# Fitting a minibinder to a lipocalin-like surface

How can a small helical protein grip a surface made largely of loops? The target here, a lipocalin-like domain-containing protein from Saprospiraceae, offers a site that mixes positive charges, methionines and exposed backbone with hydrophobic residues from neighbouring strands. A binder has to cover greasy side chains while giving partners to the polar groups it buries.

Target sequence: MNKSIYLFLFMLIGASCKKDTLINNSLIKGKWMVTEAHRDGKKTKMMSGAYFYFDDSIISTNYMGADNQFYYYIDKNNIFEKTHNELLFQTLLDKEQNLIFETKIQNVPFTLKLKKE

Starting binder, 94 residues: DDEDDEEDRREAVKELEKIKKEFRSNKINTKEAAKELIKILAKLAKRFGDEDDADDYIEIIEKKEKSGNYRADDEDIWDLLFLLEDIIEKIEDR

The two are predicted to dock like this:
Amino acid sequence: MNKSIYLFLFMLIGASCKKDTLINNSLIKGKWMVTEAHRDGKKTKMMSGAYFYFDDSIISTNYMGADNQFYYYIDKNNIFEKTHNELLFQTLLDKEQNLIFETKIQNVPFTLKLKKE
Amino acid sequence: DDEDDEEDRREAVKELEKIKKEFRSNKINTKEAAKELIKILAKLAKRFGDEDDADDYIEIIEKKEKSGNYRADDEDIWDLLFLLEDIIEKIEDR
């Protein structure tokens, strides 16, 4: 049995779990703290102390270091930077109400696990 | 010896975590953070000397500082953070 079959089955199960909740501005509004992060699949402490604050149109965050702000919009559970329509995060809200962000920093994939304050 | 190496590693990790915390809380700016990360990198490279990327990066940064034209940016911070985390992890594996 090859790994393509296992990957396909895993994606189907994962897609079913991801369909539990679609995100929107109202659902993510407020402050979220990074509780766990993975750099290229390995646990990392690089994101210790990072936060995200969402209002209706602005993300305030220090995830790249110092505090910064972005205008954003959400399309199909993806968060985009509005000025350049750049994908910032692919997202999932899990069953335990953690917000999961997938992104890249310096072309390195990061997974961030967020918990609402 | 092995005990001194482990203490040096723990001190480097402690300093790294402090610098990250200060940077994220705006207590230090990008230039100050890069300078402190370079100090940690220089200490680790001199003590554990097997990291070609560390030696190359330190040389580049020292040349920039001597010229007086160095301006750290966010890309420098992430390059330093990736390199430091990788070096510390390799020391733990020894």

All structures and binding effects here are computational predictions, with no experimental measurements behind them.

The binder approaches the site with helix 1, an adjoining loop and helix 4. Each round mutates the baseline, meaning the best design so far, and is compared with it. Mutations are always in the binder.

## Round 1: D86N

D86, in helix 4, forms a salt bridge with the target's R39. Changing it to asparagine is predicted to be severely damaging, and the baseline stays. The variant cannot be placed reliably on the target. Asparagine keeps nearly the same shape but has no charge, which suggests that the charge matters here.

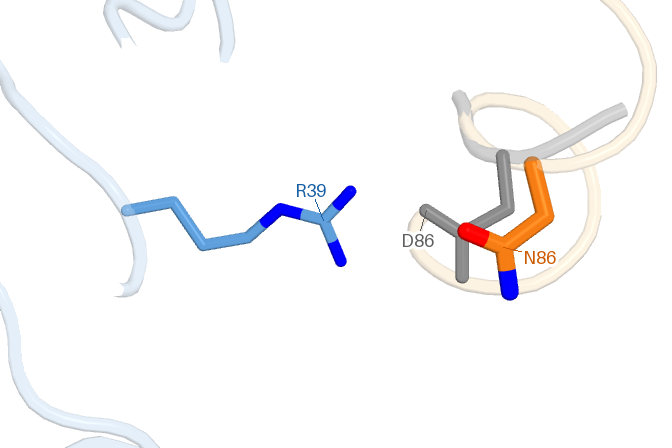
D86N, overlaid on the baseline pose near target R39, with the old side chain gray, the new one orange and target residues blue. These views use one predicted model apiece and draw its polar contacts as dashes; some don't hold up in repeat predictions, and the text doesn't count them.

## Round 2: F82L

F82, also in helix 4, rests against the target's R39, M46, Q106, V108 and F110. With leucine in its place, the design is predicted to bind far worse and is dropped. No dependable binding geometry emerges. Leucine is hydrophobic too, but probably lacks the broad, flat face needed to span this patch.

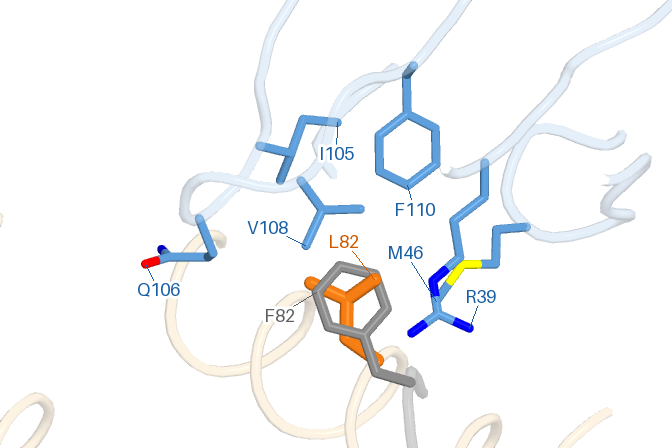
F82L beside target R39, M46, I105, Q106, V108 and F110.

## Round 3: E75F

E75, in helix 4, lies against target Q106 and shares a backbone hydrogen bond with it. Phenylalanine is predicted to be tolerated, without a gain that would change the baseline. F75 finds no lasting partner, and hydrogen bonds from binder R24 to the target's Y63 backbone and from binder N26 to target D67 disappear. The glutamate appears dispensable.

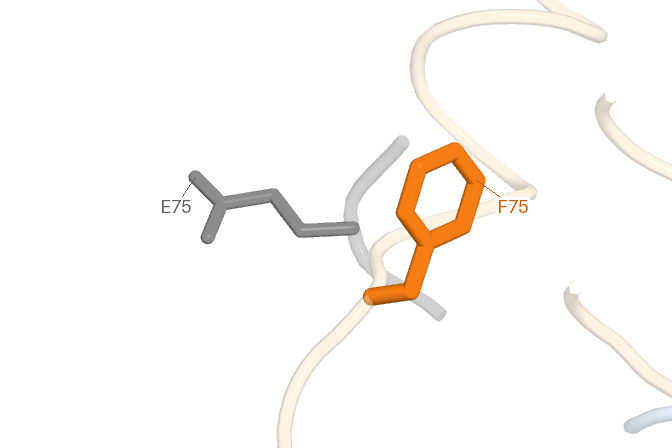
E75F, with the old binder overlaid on the new pose and no target residue near enough to draw.

## Round 4: R24Y and N26H

R24, in helix 1, hydrogen-bonds to the backbone of target M46, S48, N62 and Y63. N26, in the adjoining loop, hydrogen-bonds to target D67. The double mutant underperforms badly in silico and is set aside, its position on the target uncertain. Tyrosine cannot reproduce arginine's fan of hydrogen-bond donors, a plausible cause, although N26H may share the blame.

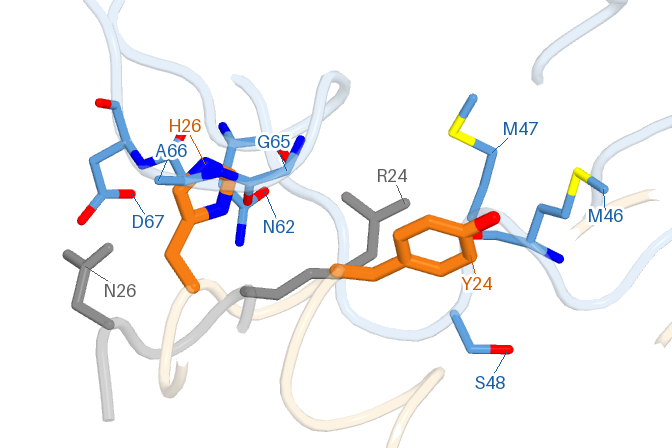
R24Y and N26H, overlaid on the baseline pose near target M46, M47, S48, N62 and D67.

## Round 5: F23I

F23, in helix 1, lies over target G65. Isoleucine here is expected to hurt, so phenylalanine stays. The model no longer settles on a trustworthy complex. Glycine leaves the backbone exposed, and a flat ring probably covers it better than a branched side chain does.

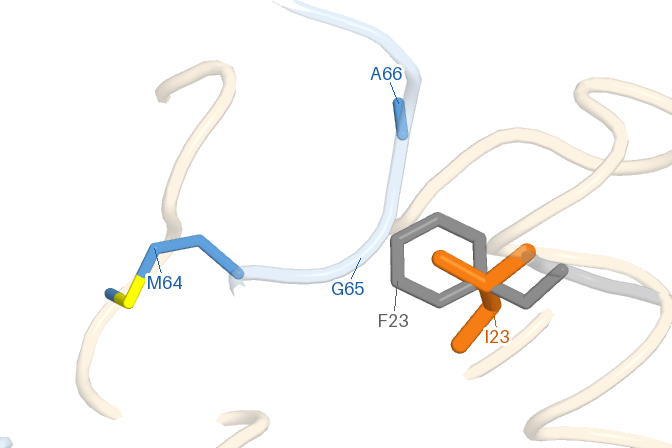
F23I near target M64, G65 and A66.

## Round 6: D74N

D74, in helix 4, has no persistent contact with the target. When it becomes asparagine, the modelled interaction gets stronger, and D74N enters the baseline. N74 only grazes target M64 and Q106, so the contacts explain little. A neutral amide may be easier than a carboxylate to accommodate at the interface edge, and it can donate a hydrogen bond.

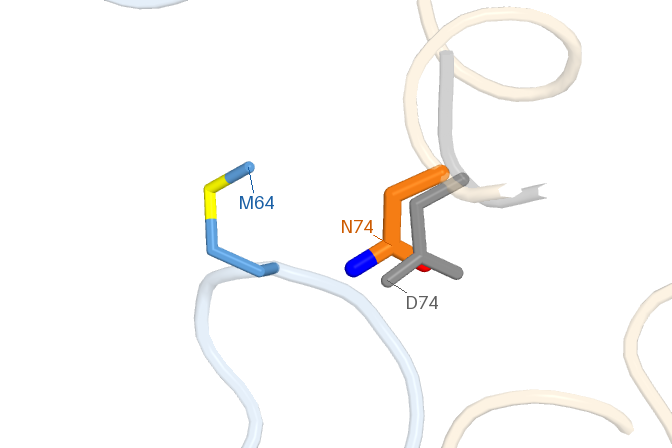
D74N beside target M64.

## Round 7: E89R

E89, in helix 4, leans on target K42 and forms a salt bridge with it. Reversing the charge is predicted to be advantageous, and R89 is carried forward. The arginine still lies against K42 and adds a hydrogen bond to the target's K43 backbone, despite sitting near the positive charges of R39 and K42. Reaching the backbone may be worth more than an exposed salt bridge, which water readily weakens.

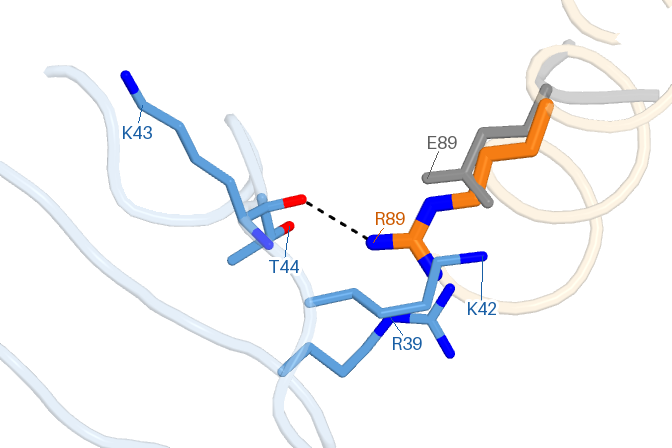
E89R among target R39, K42, K43 and T44.

## Round 8: E85D

E85, in helix 4, forms a salt bridge with target R39, hydrogen-bonds to T44 and the K45 backbone, and nestles against T44 and M46. The shorter aspartate is predicted to bind worse and is not kept. It preserves the salt bridge, the T44 hydrogen bond and the M46 contact, but loses the K45 bond and the close fit to T44. Binder L81 also leaves target M46. Side-chain length seems to count even when charge is conserved.

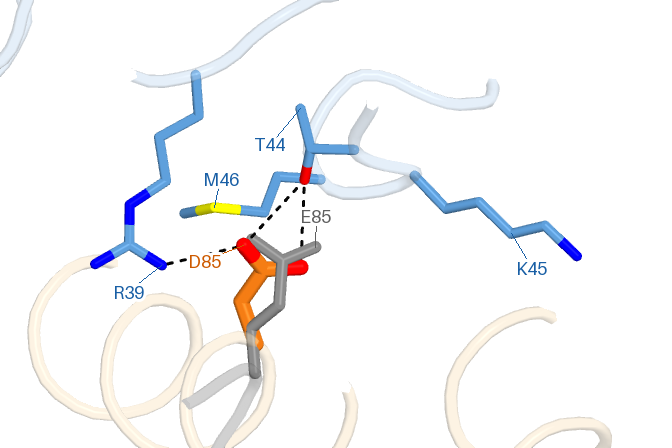
E85D with target R39, T44, K45 and M46.

## Round 9: E85M

Methionine now replaces the same glutamate, the partner of target R39, T44, K45 and M46. The modelled interaction gets much weaker, so E85 remains. No convincing bound arrangement is found. Methionine has comparable reach but cannot supply the salt bridge or strong hydrogen bonds, suggesting that length alone is insufficient.

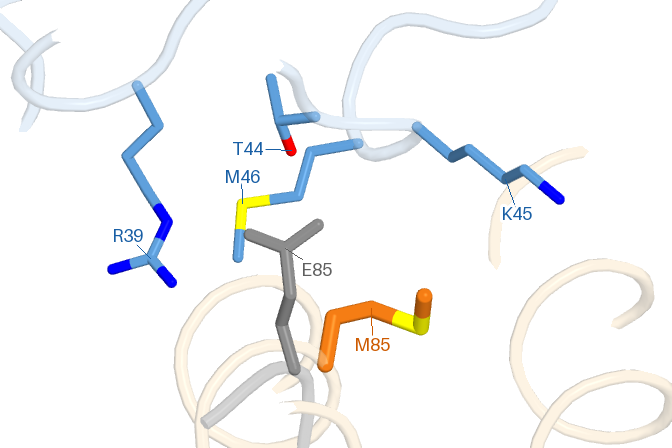
E85M, overlaid on the baseline pose near target R39, T44, K45 and M46.

## Round 10: V13I and L81F

V13, in helix 1, makes no regular target contact, while L81, in helix 4, touches target M46. Together the mutations underperform in silico, and neither is retained. I13 stays clear of the target and F81 still meets M46, so the contacts do not explain the loss. Either larger side chain could disturb the local fit.

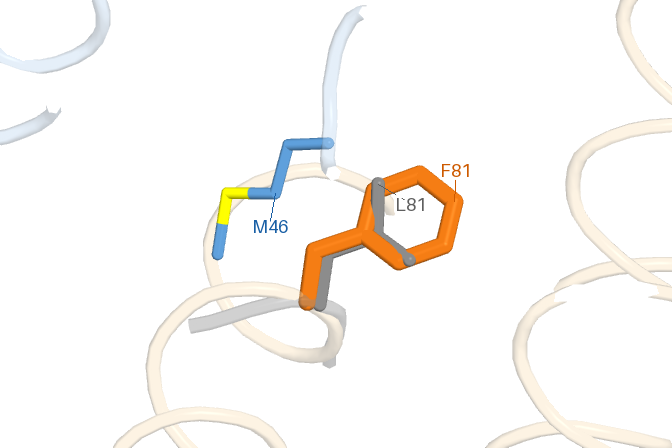
L81F beside target M46.

## Round 11: E17D

E17, in helix 1, just brushes target K45. Shortening it to aspartate leaves predicted binding about the same, and the baseline keeps E17. D17 has a similarly faint contact, while binder R24 gains one with target A50. In this baseline, the acid's length appears to matter little.

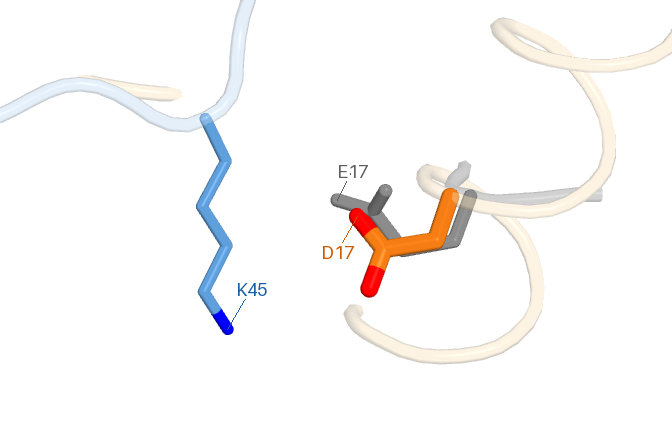
E17D near target K45.

## Round 12: D86Y

Tyrosine takes the place of D86, the salt-bridge partner of target R39. This is expected to hurt greatly, and the aspartate stays. The variant has no well-defined placement on the target. A small amide and a large aromatic now give similar results, pointing to their shared lack of negative charge.

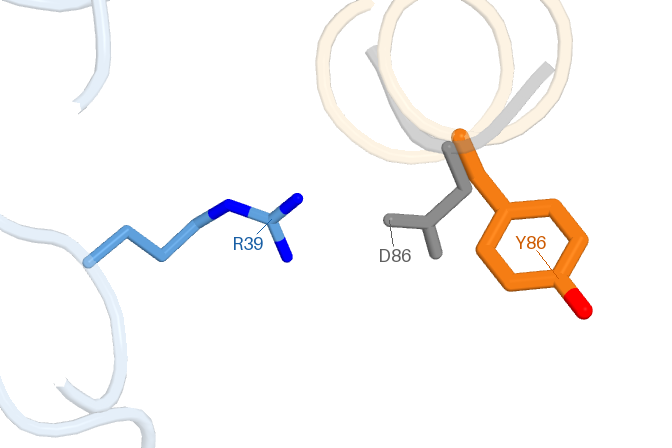
D86Y, overlaid on the baseline pose near target R39.

## Round 13: L81I

L81, which touches target M46, becomes its isomer isoleucine. The change is predicted to be highly damaging and is discarded. How the variant would dock is unclear. Isoleucine branches closer to the backbone, which may spoil the fit or strain the helix; hydrophobicity alone does not seem enough.

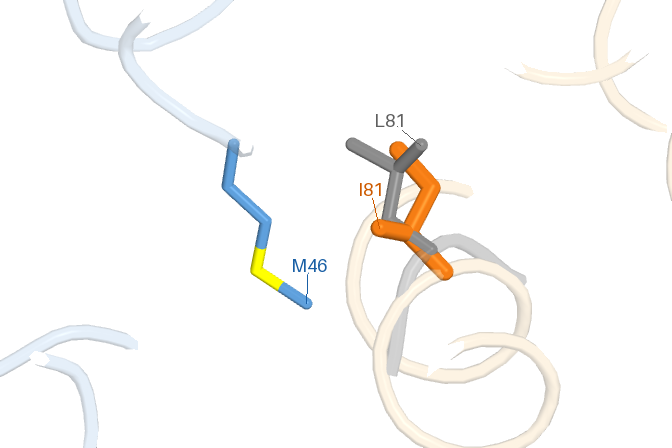
L81I beside target M46.

## Round 14: R89S

R89 lies along target K42 and hydrogen-bonds to the K43 backbone, with like charges nearby. Serine is predicted to bind worse, leaving R89 in the baseline. S89 maintains no contact with the target. Removing the repulsion apparently does not make up for losing arginine's reach to this loop.

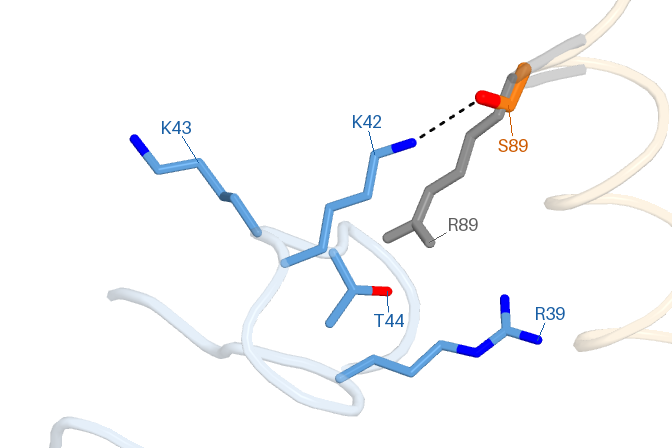
R89S with target R39, K42, K43 and T44.

## Round 15: K20I and K21I

In helix 1, K20 hydrogen-bonds to the target's K45 backbone, and K21 has no consistent partner. The double mutant outperforms the baseline in silico and replaces it. I20 settles against target M46 and I21 against S48. Binder E17 now hydrogen-bonds to target S48, and binder R24 touches target M47, while the binder's E75 and E85 lose contacts with target Q106 and K45, respectively. Added nonpolar contact and less positive charge beside a lysine-rich loop could both contribute, but neither mutation can be credited separately.

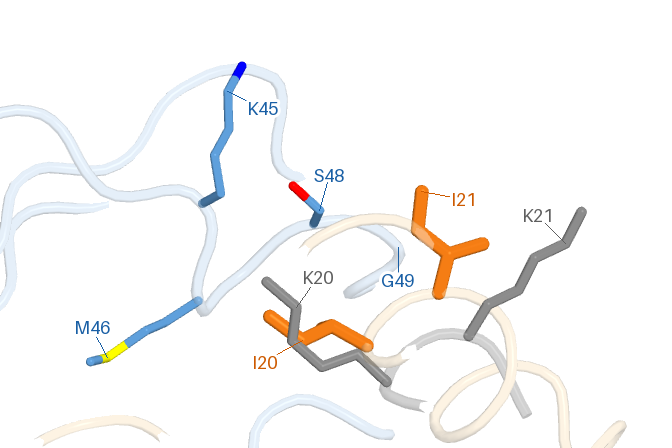
K20I and K21I along target K45, M46, S48 and G49.

## Round 16: E85Q

In this baseline, E85 contacts target R39, T44 and M46, with a salt bridge to R39 and a hydrogen bond to T44. With glutamine, predicted binding is far worse, so the mutation is dropped. Q85 retains the T44 hydrogen bond and touches R39 and M46, but the salt bridge is gone, and binder I20 loses target M46. Taken with aspartate and methionine, this suggests that the position needs both charge and length.

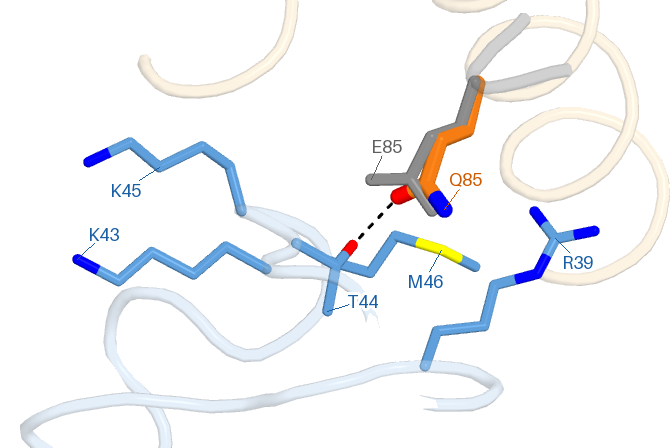
E85Q among target R39, K43, T44, K45 and M46.

## Round 17: I20R and R24Q

I20 rests on target M46. R24 hydrogen-bonds to the backbone of target M46, S48, N62 and Y63, and also touches M47, G49 and A50. The pair of mutations is expected to hurt severely, and the baseline holds. R20 bonds to the backbone of target K45, M46 and S48, but Q24 keeps only its backbone bonding with N62 and gains contact with G65. Binder E17 loses target K45 and S48. An arginine one helical turn away seemingly cannot stand in for R24, though the two effects are not separated.

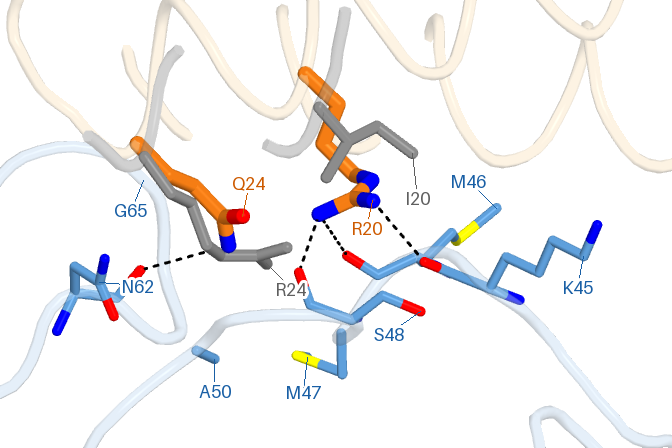
I20R and R24Q near target K45, M46, M47, S48, N62 and G65.

## Round 18: F23N and R24Y

F23 covers target G65, while R24 bridges the backbone of the target's M46–S48 and N62–Y63 stretches. After both mutations, the modelled interaction is much weaker, and neither is adopted. N23 loses touch with the target. Y24 contacts target M46, M47 and Y63 but hydrogen-bonds only to the Y63 backbone, and binder E17 and I21 lose target S48. Both the missing ring and the reduced hydrogen bonding probably play a part.

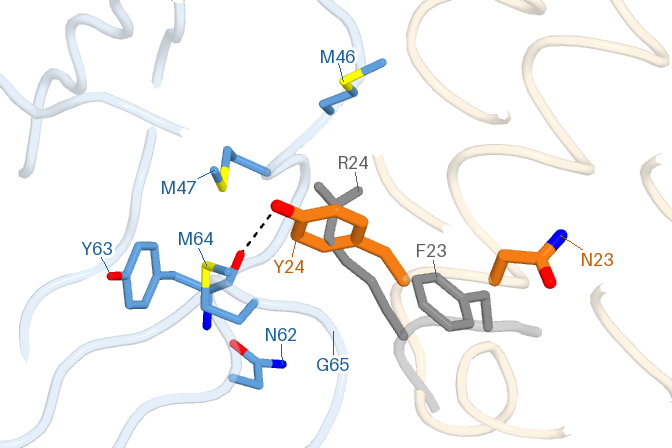
F23N and R24Y, with the old binder overlaid on the new pose, near target M46, M47, N62, Y63, M64 and G65.

## The resulting design

The best design is the one from round 15, carrying K20I, K21I, D74N and E89R. It is predicted to bind far better than the starting binder, and its interface is modelled with confidence.

Final binder: DDEDDEEDRREAVKELEKIIIEFRSNKINTKEAAKELIKILAKLAKRFGDEDDADDYIEIIEKKEKSGNYRADNEDIWDLLFLLEDIIRKIEDR

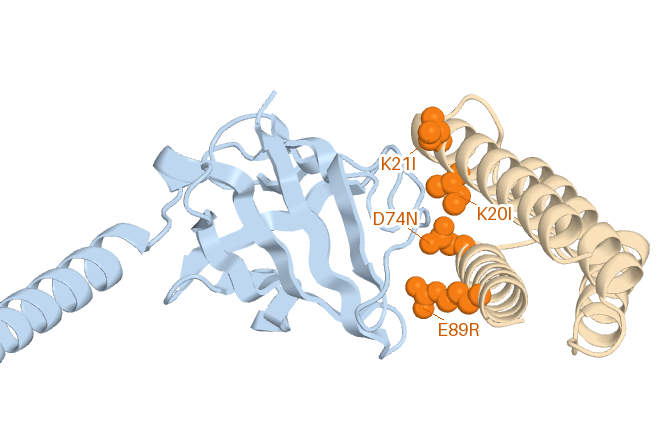
The final complex, with the target pale blue, the binder pale orange and side chains that differ from the start shown as orange spheres.

## What this target wants from a binder

The predictions favor negative charge facing target R39, supplied by the binder's E85 and D86, with the longer glutamate at 85. They also favor a closely fitted hydrophobic centre: binder F82 across target M46, V108 and F110, and L81 against M46. Binder W78, never mutated, completes this centre at target M46, M64 and I105.

Along the target's loops, the preferred binder has an aromatic ring at 23 over G65 and an arginine at 24 bonding to exposed backbone, although R24 is only ever changed alongside another residue. At the edges, the models favor the isoleucine pair at 20 and 21, arginine at 89 reaching the target backbone, and asparagine at 74, which in the final model hydrogen-bonds to the backbone of target M64. Binder positions 17 and 75 tolerate the substitutions tried.

The predictions argue against neutralizing 85 or 86, shortening 85 or 89, and exchanging F23, L81 or F82 for other hydrophobic residues on the assumption that similar chemistry gives a similar fit.